# Reading an antibody's grip on a DUF306 domain, one mutation at a time

The target is a DUF306 domain-containing protein from the bacterium Cellulomonas, and the binder is an antibody Fv made of a heavy chain (HC) and a light chain (LC). Every structure here is computed, and every effect on binding comes from a prediction model, not from an experiment at the bench.

Target sequence: MVDLGGTWRFETLGGADLPPQVRQAPWLTFDGDGQVYGLAGVNRVRGTWQLAGEDLTFGPVVSTLMAGPDEAMACERQVLDLLSQPLRARSDGERLDLAGGGEARATLVRDDRAADEPT

The binder faces a mixed surface on the target. Y37, R44 and R46 lie on strands, and R44 and R46 are positively charged. Beside them runs a largely nonpolar stretch, from P60 through V61 and V62 to L65 and M66, with L80 on a nearby helix.

Starting binder: VH: QVQLVQSGAEVKKPGSSVKVSCKASGGFFGRGALGWVRQAPGQGLEWVGSVFPFFDSPNYARKFQGRVTITADKSSNIAYMELTSLRFEDTAVYYCARENFYLYDPSEKVTDDYEYVWGQGTTVTVSS VL: QSALTQPPSASGSPGQSVTISCTGTYNNPKLIDAISWYQQHAGKVPKLMIFEVNMRRSGVPDRFSGSKSGNTASLTVSGLQAEDEADYYCSSLDLSKMKLVFGGGTKLTVL

Backbone model:
């Protein structure tokens, strides 16, 4: 059973390393209440997720609509393409592989940082 | 181009309620979030809450939980903020603002940033 | 008390640089990673300048830049001009709860 819970930082998109000009790597957080949210490139995203075995699917996604540097926008398009389709998810606990249709794929690494809102 | 037009100024007594309206015209109301921010005289900006009409799900700052109700009517493109049990410190300008958070549409092209669209503000004065 | 703390004022002369800080009251990397900066001229509504710590909105001059270090985000205004005199607010969005917070604001004076 794949454990997606927590925060994952993108390492590769479509089999390629992130461009060095991308200052903040895209990331996704999967929470226990079925919410997924993160940074797709320039824009923040939020939606729902469901996992059945290795089959990862997403509900409707909301996003901010800011323009940014071309390299980050290109990464964002690939991340949003992944979020728009069913994926096969495989993980060893520290690395996560996502594969969709065509050439849609990514590798991610676990990136959990301690953080809580003030009470 | 989207414009947010708010209802007129209100003068209220302590303990009463106020309901401010915000009408979106020229656009794209039901797919984006709408927020309410206030600014007391000489003070900074304070987020009150928001609603995302597609999900019909309001969120409120803890300070206002229990006293505020934020709603949106998608069919009329009007959002409302109602604040109850008014106190003197609730005297402020109340802004509605379209928060830049939209239901993603893969056919939509990302363009230059839209300015965060703000209403003109509604002055609420709480006075005995 | 806001979760974000700003100095109440800052000042600089034309052509100089000024930096305005925004510090989390509690150490929260997710809060600091999502910092935006707003400019508000007197009597006007706020205008979003910077988002995601360091990304300029289209049309914002290059002399406005953002950065972070530890639990503090910073707005730097270089080549200071008279029209930069305004109130500046940091803000952050908690994506998990869709809640927004503002810092207390900094009045920037151009001397």
């Amino acid at each position: 059973m794949v454990d997606l819970g927590g925060t994952w930082r993108f390492e590769t998109l479509g089999g390629a390393d992130l461009p060095p000009q991308v200052r903040q790597a895209p990331w996704l957080t999967f929470d226990g209440d079925g919410q997924v949210y993160g940074l797709a490139g320039v824009n923040r995203v939020r939606g729902t997720w469901q996992l059945a075995g290795e089959d990862l699917t997403f509900g409707p996604v909301v996003s901010t609509l800011m323009a940014g540097p071309d390299e980050a926008m290109a990464c964002e398009r690939q991340v949003l393409d992944l979020l728009s389709q069913p994926l096969r998810a495989r993980s060893d606990g520290e690395r996560l592989d996502l594969a969709g249709g065509g050439e849609a794929r990514a590798t991610l690494v676990r990136d959990d940082r301690a953080a809580d809102e003030p009470t | 181009q989207v414009q947010l037009v708010q209802s007129g100024a209100e003068v209220k007594k302590p303990g009463s309620s106020v309901k401010v309206s915000c009408k979106a015209s020229g656009g794209f109301f039901g797919r984006g979030a709408l927020g309410w921010v206030r600014q007391a005289p000489g003070q900074g900006l304070e987020w009150v809450g928001s609603v995302f009409p597609f999900f019909d799900s309001p969120n409120y700052a803890r300070k206002f939980q229990g006293r505020v109700t934020i709603t949106a009517d998608k069919s009329s493109n009007i959002a409302y903020m109602e604040l109850t049990s008014l106190r003197f410190e609730d005297t402020a300008v109340y802004y509605c603002a379209r928060e830049n958070f939209y239901l993603y549409d893969p056919s939509e092209k990302v363009t230059d940033d839209y300015e965060y669209v703000w209403g003109q503000g509604t002055t609420v004065t709480v006075s005995s | 008390q806001s979760a974000l703390t700003q100095p109440p004022s800052a000042s600089g002369s034309p052509g100089q640089s000024v930096t305005i800080s925004c510090t989390g009251t509690y150490n929260n990397p997710k809060l600091i990673d999502a910092i935006s900066w707003y400019q508000q001229h007197a009597g006007k509504v706020p205008k979003l300048m910077i988002f995601e710590v360091n990304m300029r909105r289209s049309g914002v001059p290059d002399r406005f830049s953002g950065s972070k270090s530890g639990n503090t985000a910073s707005l730097t205004v270089s080549g200071l001009q008279a029209e930069d005199e305004a109130d500046y607010y940091c803000s952050s969005l908690d994506l998990s709860k869709m809640k927004l917070v503002f810092g207390g604001g900094t009045k920037l004076t151009v001397l």

Binder residues are numbered sequentially along each chain, not by an antibody numbering scheme. In the starting design, CDR-H3 runs along the nonpolar stretch, and its backbone pairs with V61 and S63 of the target. CDR-H2 rests on V62, while the light chain covers R44, R46, V42 and M66. Each variant below is compared with the incumbent, the best design so far.

## The light-chain side

The first variant changes D to Y at position 33 of LC, in CDR-L1. It ranks worse than the incumbent, which stays in place. In the incumbent, the backbone of D33 hydrogen-bonds to the target's R44. Y33 instead packs on R44 and on A115, D116 and E117 near the target's far end, and its side chain hydrogen-bonds to the backbone of those last three. The whole pose shifts as well, so the cause is hard to pin down. One possible factor is charge, since the mutation removes an acid from beside a basic arginine.

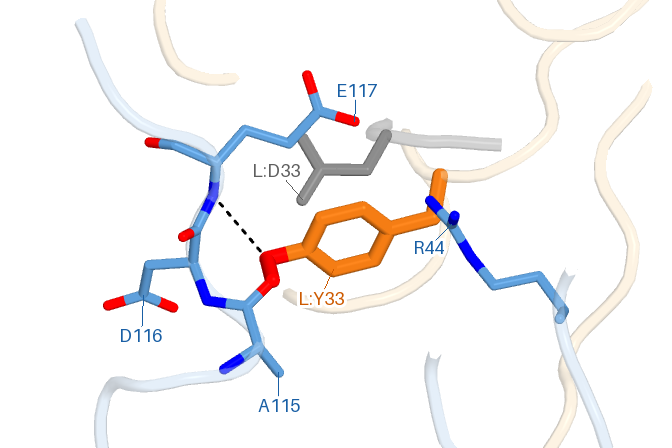
Close-up of LC D33Y, with the old side chain in gray, the new one in orange and target residues R44, A115, D116 and E117 in blue; the old binder is laid onto the new pose. Throughout, dashed lines are the polar contacts of just the one model drawn; the discussion ignores those that don't recur across predictions.

Next come two LC mutations together: F to Q at position 51, in the framework beside CDR-L2, and S to D at position 96, in CDR-L3. The pair is predicted to diminish binding severely, and the incumbent is kept. F51 had packed on the target's V42 and M66, while S96 had packed on Y37 and made a backbone hydrogen bond to R46. The model settles on no reliable placement for either new residue, so there are no new contacts to read. Putting a polar side chain against V42 and M66 may be part of the problem, but the two effects cannot be separated.

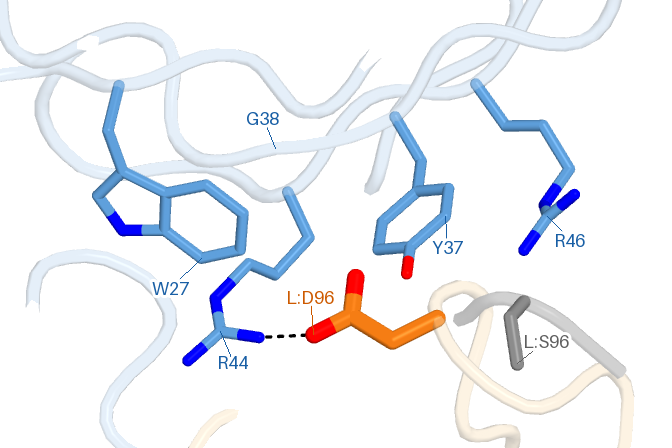
Close-up of LC S96D, showing target residues W27, Y37, G38, R44 and R46.

## The CDR-H3 loop

This variant makes two neighboring HC mutations, L to Y at position 103 and Y to N at position 104. It is computed to be strongly unfavorable, so the incumbent carries on. L103 had only grazed P60, V61 and V62 on the target. Y104 was doing more, packing on V61 and L80 while its backbone paired with V61. Neither replacement is placed with confidence. Asparagine lacks the large aromatic ring that covered V61 and L80, which may matter here, though the added bulk at 103 could also contribute.

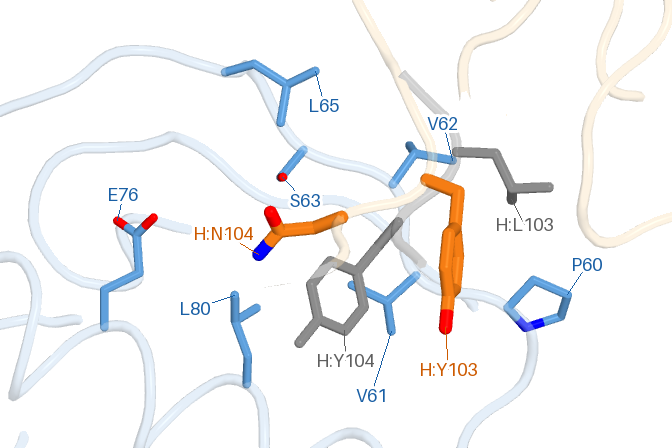
Close-up of HC L103Y and Y104N, with target residues P60, V61, V62, S63, L65, E76 and L80.

Further along the loop, D becomes N at position 113 of HC. The variant ranks level with the incumbent, which is retained. D113 had made only a glancing contact with the target's L65, and N113 has no lasting contact at all. With so little touching the target, removing the negative charge probably has little to act on.

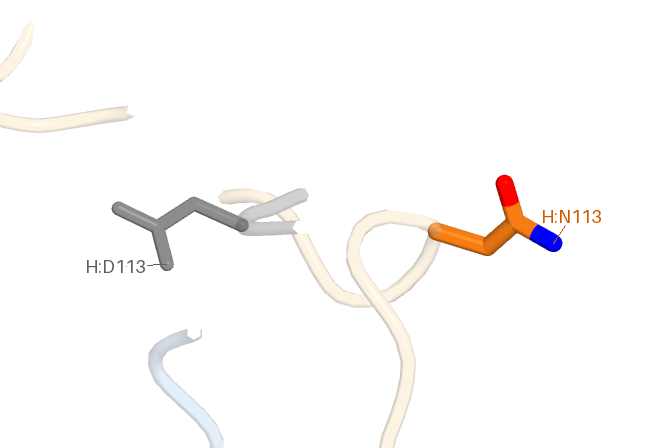
Close-up of HC D113N, with the old binder laid onto the new pose; no target residue is near enough to be drawn.

At position 110 of HC, V is changed to F. Predicted binding is essentially unchanged, and the incumbent remains. V110 had packed on the target's M73; F110 keeps that contact and adds L65. Elsewhere, Y26 of LC comes to rest on the target's P118. The contacts do not explain why this extra nonpolar contact brings no predicted gain.

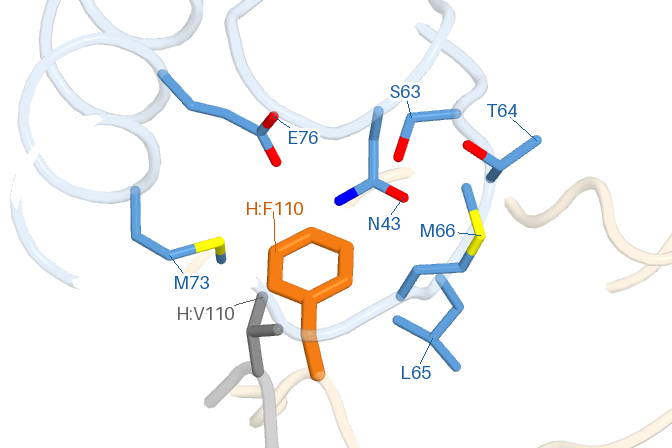
Close-up of HC V110F, showing target residues N43, S63, T64, L65, M66, M73 and E76.

Position 103 of HC now changes from L to V. This variant is predicted to bind better and becomes the new incumbent. The residue itself touches P60, V61 and V62 as lightly as before, but the pose around it shifts. Y102 now packs on S63 of the target, and Y104 packs on S84 and hydrogen-bonds to D81. In exchange, N100 loses its side-chain hydrogen bond to the backbone of L65, and F101 no longer packs on R46 or S63. Since the local contacts barely change, the benefit may come from how the smaller side chain lets the loop settle.

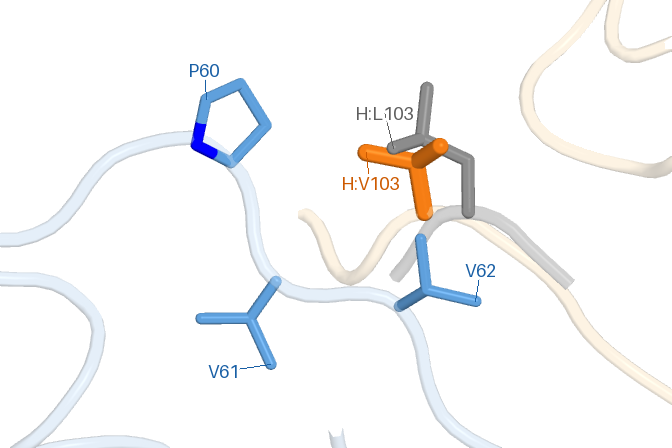
Close-up of HC L103V, with target residues P60, V61 and V62.

## CDR-L2, CDR-L1 and CDR-L3

In CDR-L2, N is replaced by L at position 54 of LC. The variant ranks worse, and the incumbent holds its place. N54 had no lasting contact with the target, whereas L54 packs on P118. At the same time, V110 of HC loses its packing on L65. A new contact at the edge thus arrives as one on the nonpolar stretch disappears, and that trade may account for the result.

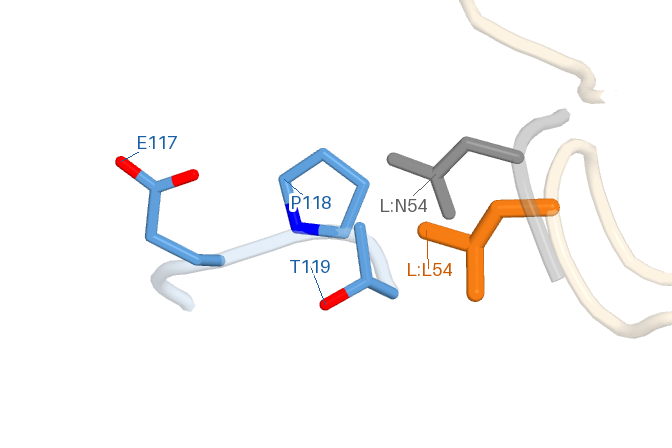
Close-up of LC N54L, with the old binder laid onto the new pose and target residues E117, P118 and T119 shown.

Two LC mutations follow together: I to L at position 32, in CDR-L1, and S to P at position 96, in CDR-L3. The pair is computed to be favorable and is carried forward as the incumbent. Position 32 has no lasting contact with the target before or after. In the design being changed, S96 only skimmed Q35 and R46; P96 packs on Y37, and its backbone hydrogen-bonds to R46. A nonpolar proline may suit the aromatic face of Y37, but no variant tests either mutation alone, so the credit stays shared.

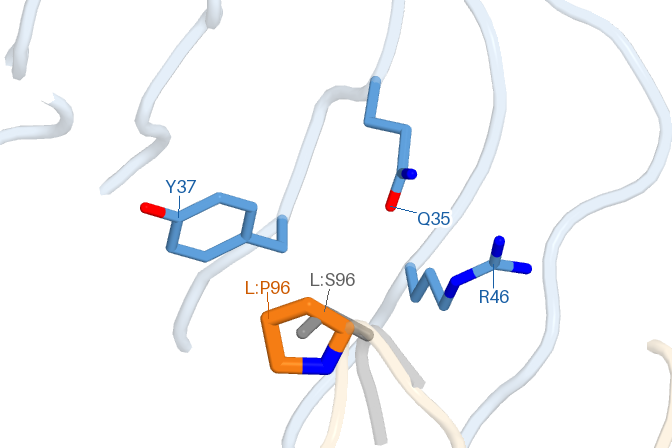
Close-up of LC S96P, showing target residues Q35, Y37 and R46.

## CDR-H2 and the facing part of CDR-H3

In CDR-H2, F turns into D at position 55 of HC. The mutation is predicted to weaken binding by a wide margin, and the incumbent stands. F55 had packed on the target's P60 and V62. D55 has no lasting contact there, and the neighboring F54 lets go of P60 too. This is a single mutation, so the loss can be traced to it: a charged acid is probably a poor match for a proline and a valine.

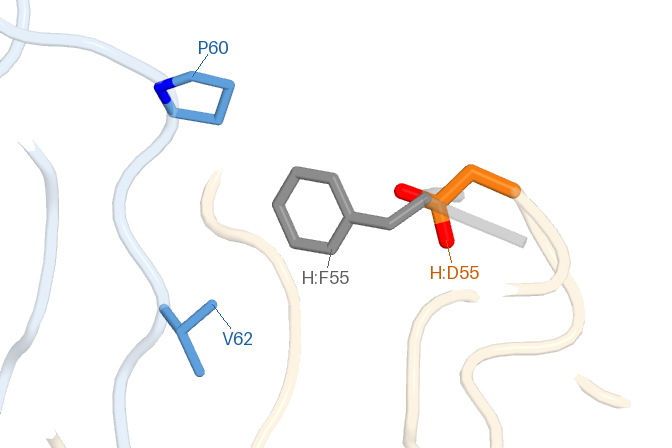
Close-up of HC F55D, with target residues P60 and V62.

Another HC pair changes F to Y at position 54, in CDR-H2, and Y to F at position 104, in CDR-H3. Together they are predicted to bind worse, and the incumbent is kept. The contacts at both positions look the same: residue 54 still packs on P60, and residue 104 still packs on L80 and S84 with its backbone paired to V61. N100 even gains packing on L65 and a side-chain hydrogen bond to that residue's backbone. Nothing in these contacts explains the decline, and the variant does not show which mutation is responsible.

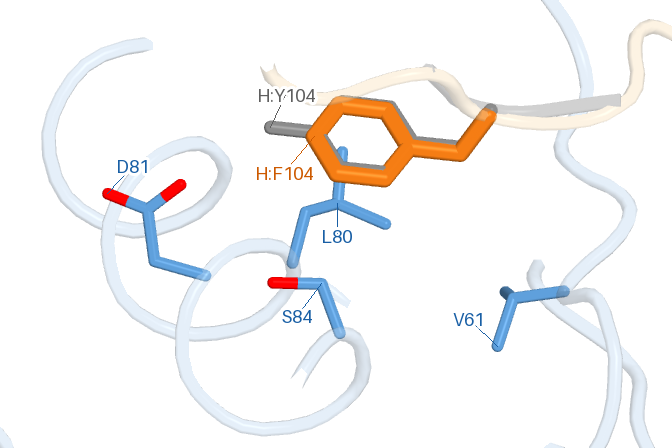
Close-up of HC Y104F, showing target residues V61, L80, D81 and S84.

Near the end of CDR-H3, Y gives way to F at position 114 of HC. The variant ranks about even with the incumbent, which is not replaced. Both side chains pack on the target's L65 and M66, although Y102 loses its packing on S63. The two differ only by a hydroxyl group, so the aromatic ring probably does most of the work here.

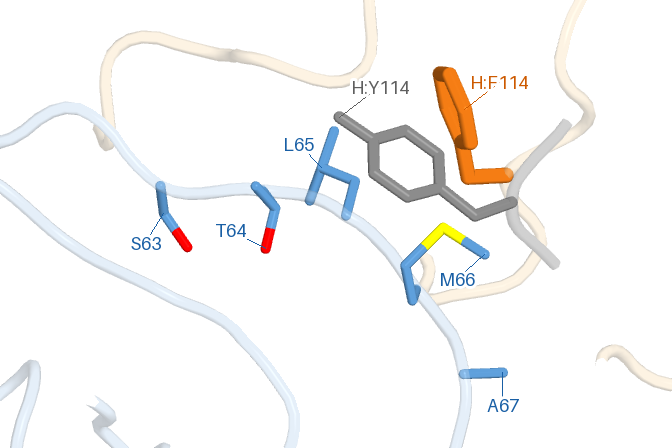
Close-up of HC Y114F, with target residues S63, T64, L65, M66 and A67.

Back in CDR-H2, F is exchanged for I at position 52 of HC. The change is predicted to boost binding, and this variant becomes the incumbent. Both residues pack on the target's V62, while Y104 gives up its contact with S84. A compact aliphatic side chain may simply suit valine better than a broad aromatic one.

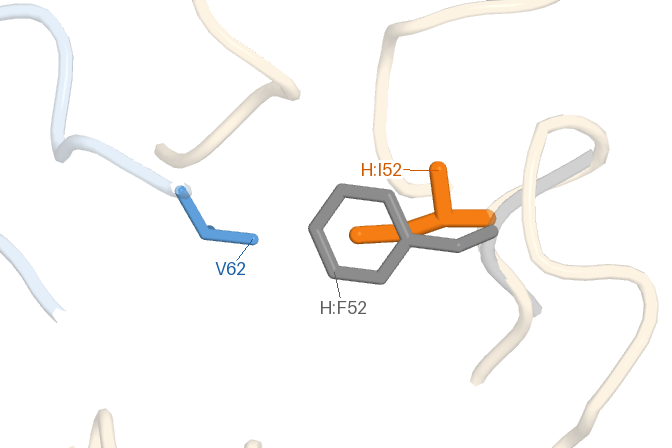
Close-up of HC F52I, with target residue V62.

The next variant pairs F to D at position 55 with F to L at position 101, both on HC. It ranks far worse, leaving the incumbent untouched. D55 again loses the contacts with P60 and V62. L101 keeps V62 but trades T64 for S63. The damage spreads: I52 comes away from V62, F54 from P60 and Y102 from S63, while N100 gains only T64. The acid on a nonpolar surface is a likely contributor, as it was when tested alone.

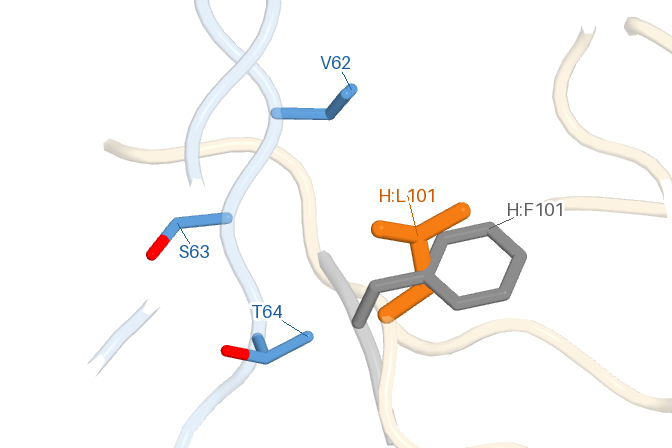
Close-up of HC F101L beside target residues V62, S63 and T64, from the variant that also carries F55D.

Here F to L at position 101 is combined with T to P at position 111, again on HC. Predicted binding stays about where it was, and the incumbent is retained. L101 packs on V62 and T64 just as F101 did, while position 111 loses only a faint touch on L65. On the light chain, L48 loses M66 and F51 loses V42. Leucine is nonpolar like phenylalanine, which may be enough at position 101, though a compensating effect from P111 cannot be excluded.

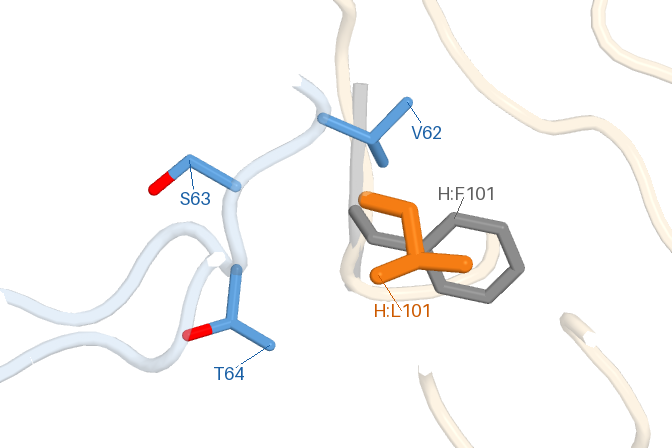
Close-up of HC F101L beside target residues V62, S63 and T64, from the variant that also carries T111P.

## The complete interface

The best design overall is the incumbent created by F to I at position 52. It carries that mutation and L103V on HC, with I32L and S96P on LC, and it is predicted to bind far better than the starting design.

Final binder: VH: QVQLVQSGAEVKKPGSSVKVSCKASGGFFGRGALGWVRQAPGQGLEWVGSVIPFFDSPNYARKFQGRVTITADKSSNIAYMELTSLRFEDTAVYYCARENFYVYDPSEKVTDDYEYVWGQGTTVTVSS VL: QSALTQPPSASGSPGQSVTISCTGTYNNPKLLDAISWYQQHAGKVPKLMIFEVNMRRSGVPDRFSGSKSGNTASLTVSGLQAEDEADYYCSSLDLPKMKLVFGGGTKLTVL

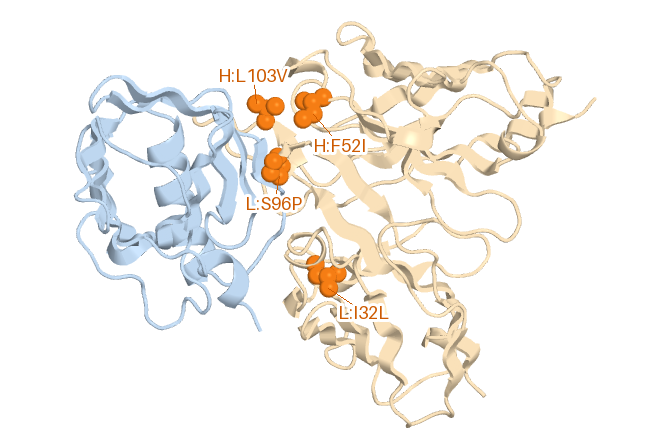
The whole final complex, with the target in pale blue, the binder in pale orange and the side chains that differ from the start as orange spheres.

## What this target wants from a binder

The predictions favor a nonpolar heavy-chain surface over P60, V61, V62 and L65. In CDR-H2, position 52 does best with isoleucine on V62, and F55 should stay nonpolar, because aspartate there is costly alone and in combination. F54 adds packing on P60. In CDR-H3, Y102 and Y104 pair with the target through their backbones while their side chains pack on it. Both variants that change Y104 rank worse, but each carries a second mutation, so keeping that tyrosine is the cautious choice. Position 103 favors valine over leucine, position 101 appears to accept leucine, and position 114 works with either aromatic residue.

On the light chain, E52 suits R44 through a salt bridge, and L95 packs along R44, V45 and R46. Proline at 96 looks promising beside Y37, and F51 offers a nonpolar surface to V42 and M66, though both positions were tested only in pairs. D33 is better left alone than changed to tyrosine.

The thing to avoid most clearly is an acid facing P60 and V62. Extra contacts are also no guarantee: new ones near the target's far end, around A115 to P118, never come with a predicted gain.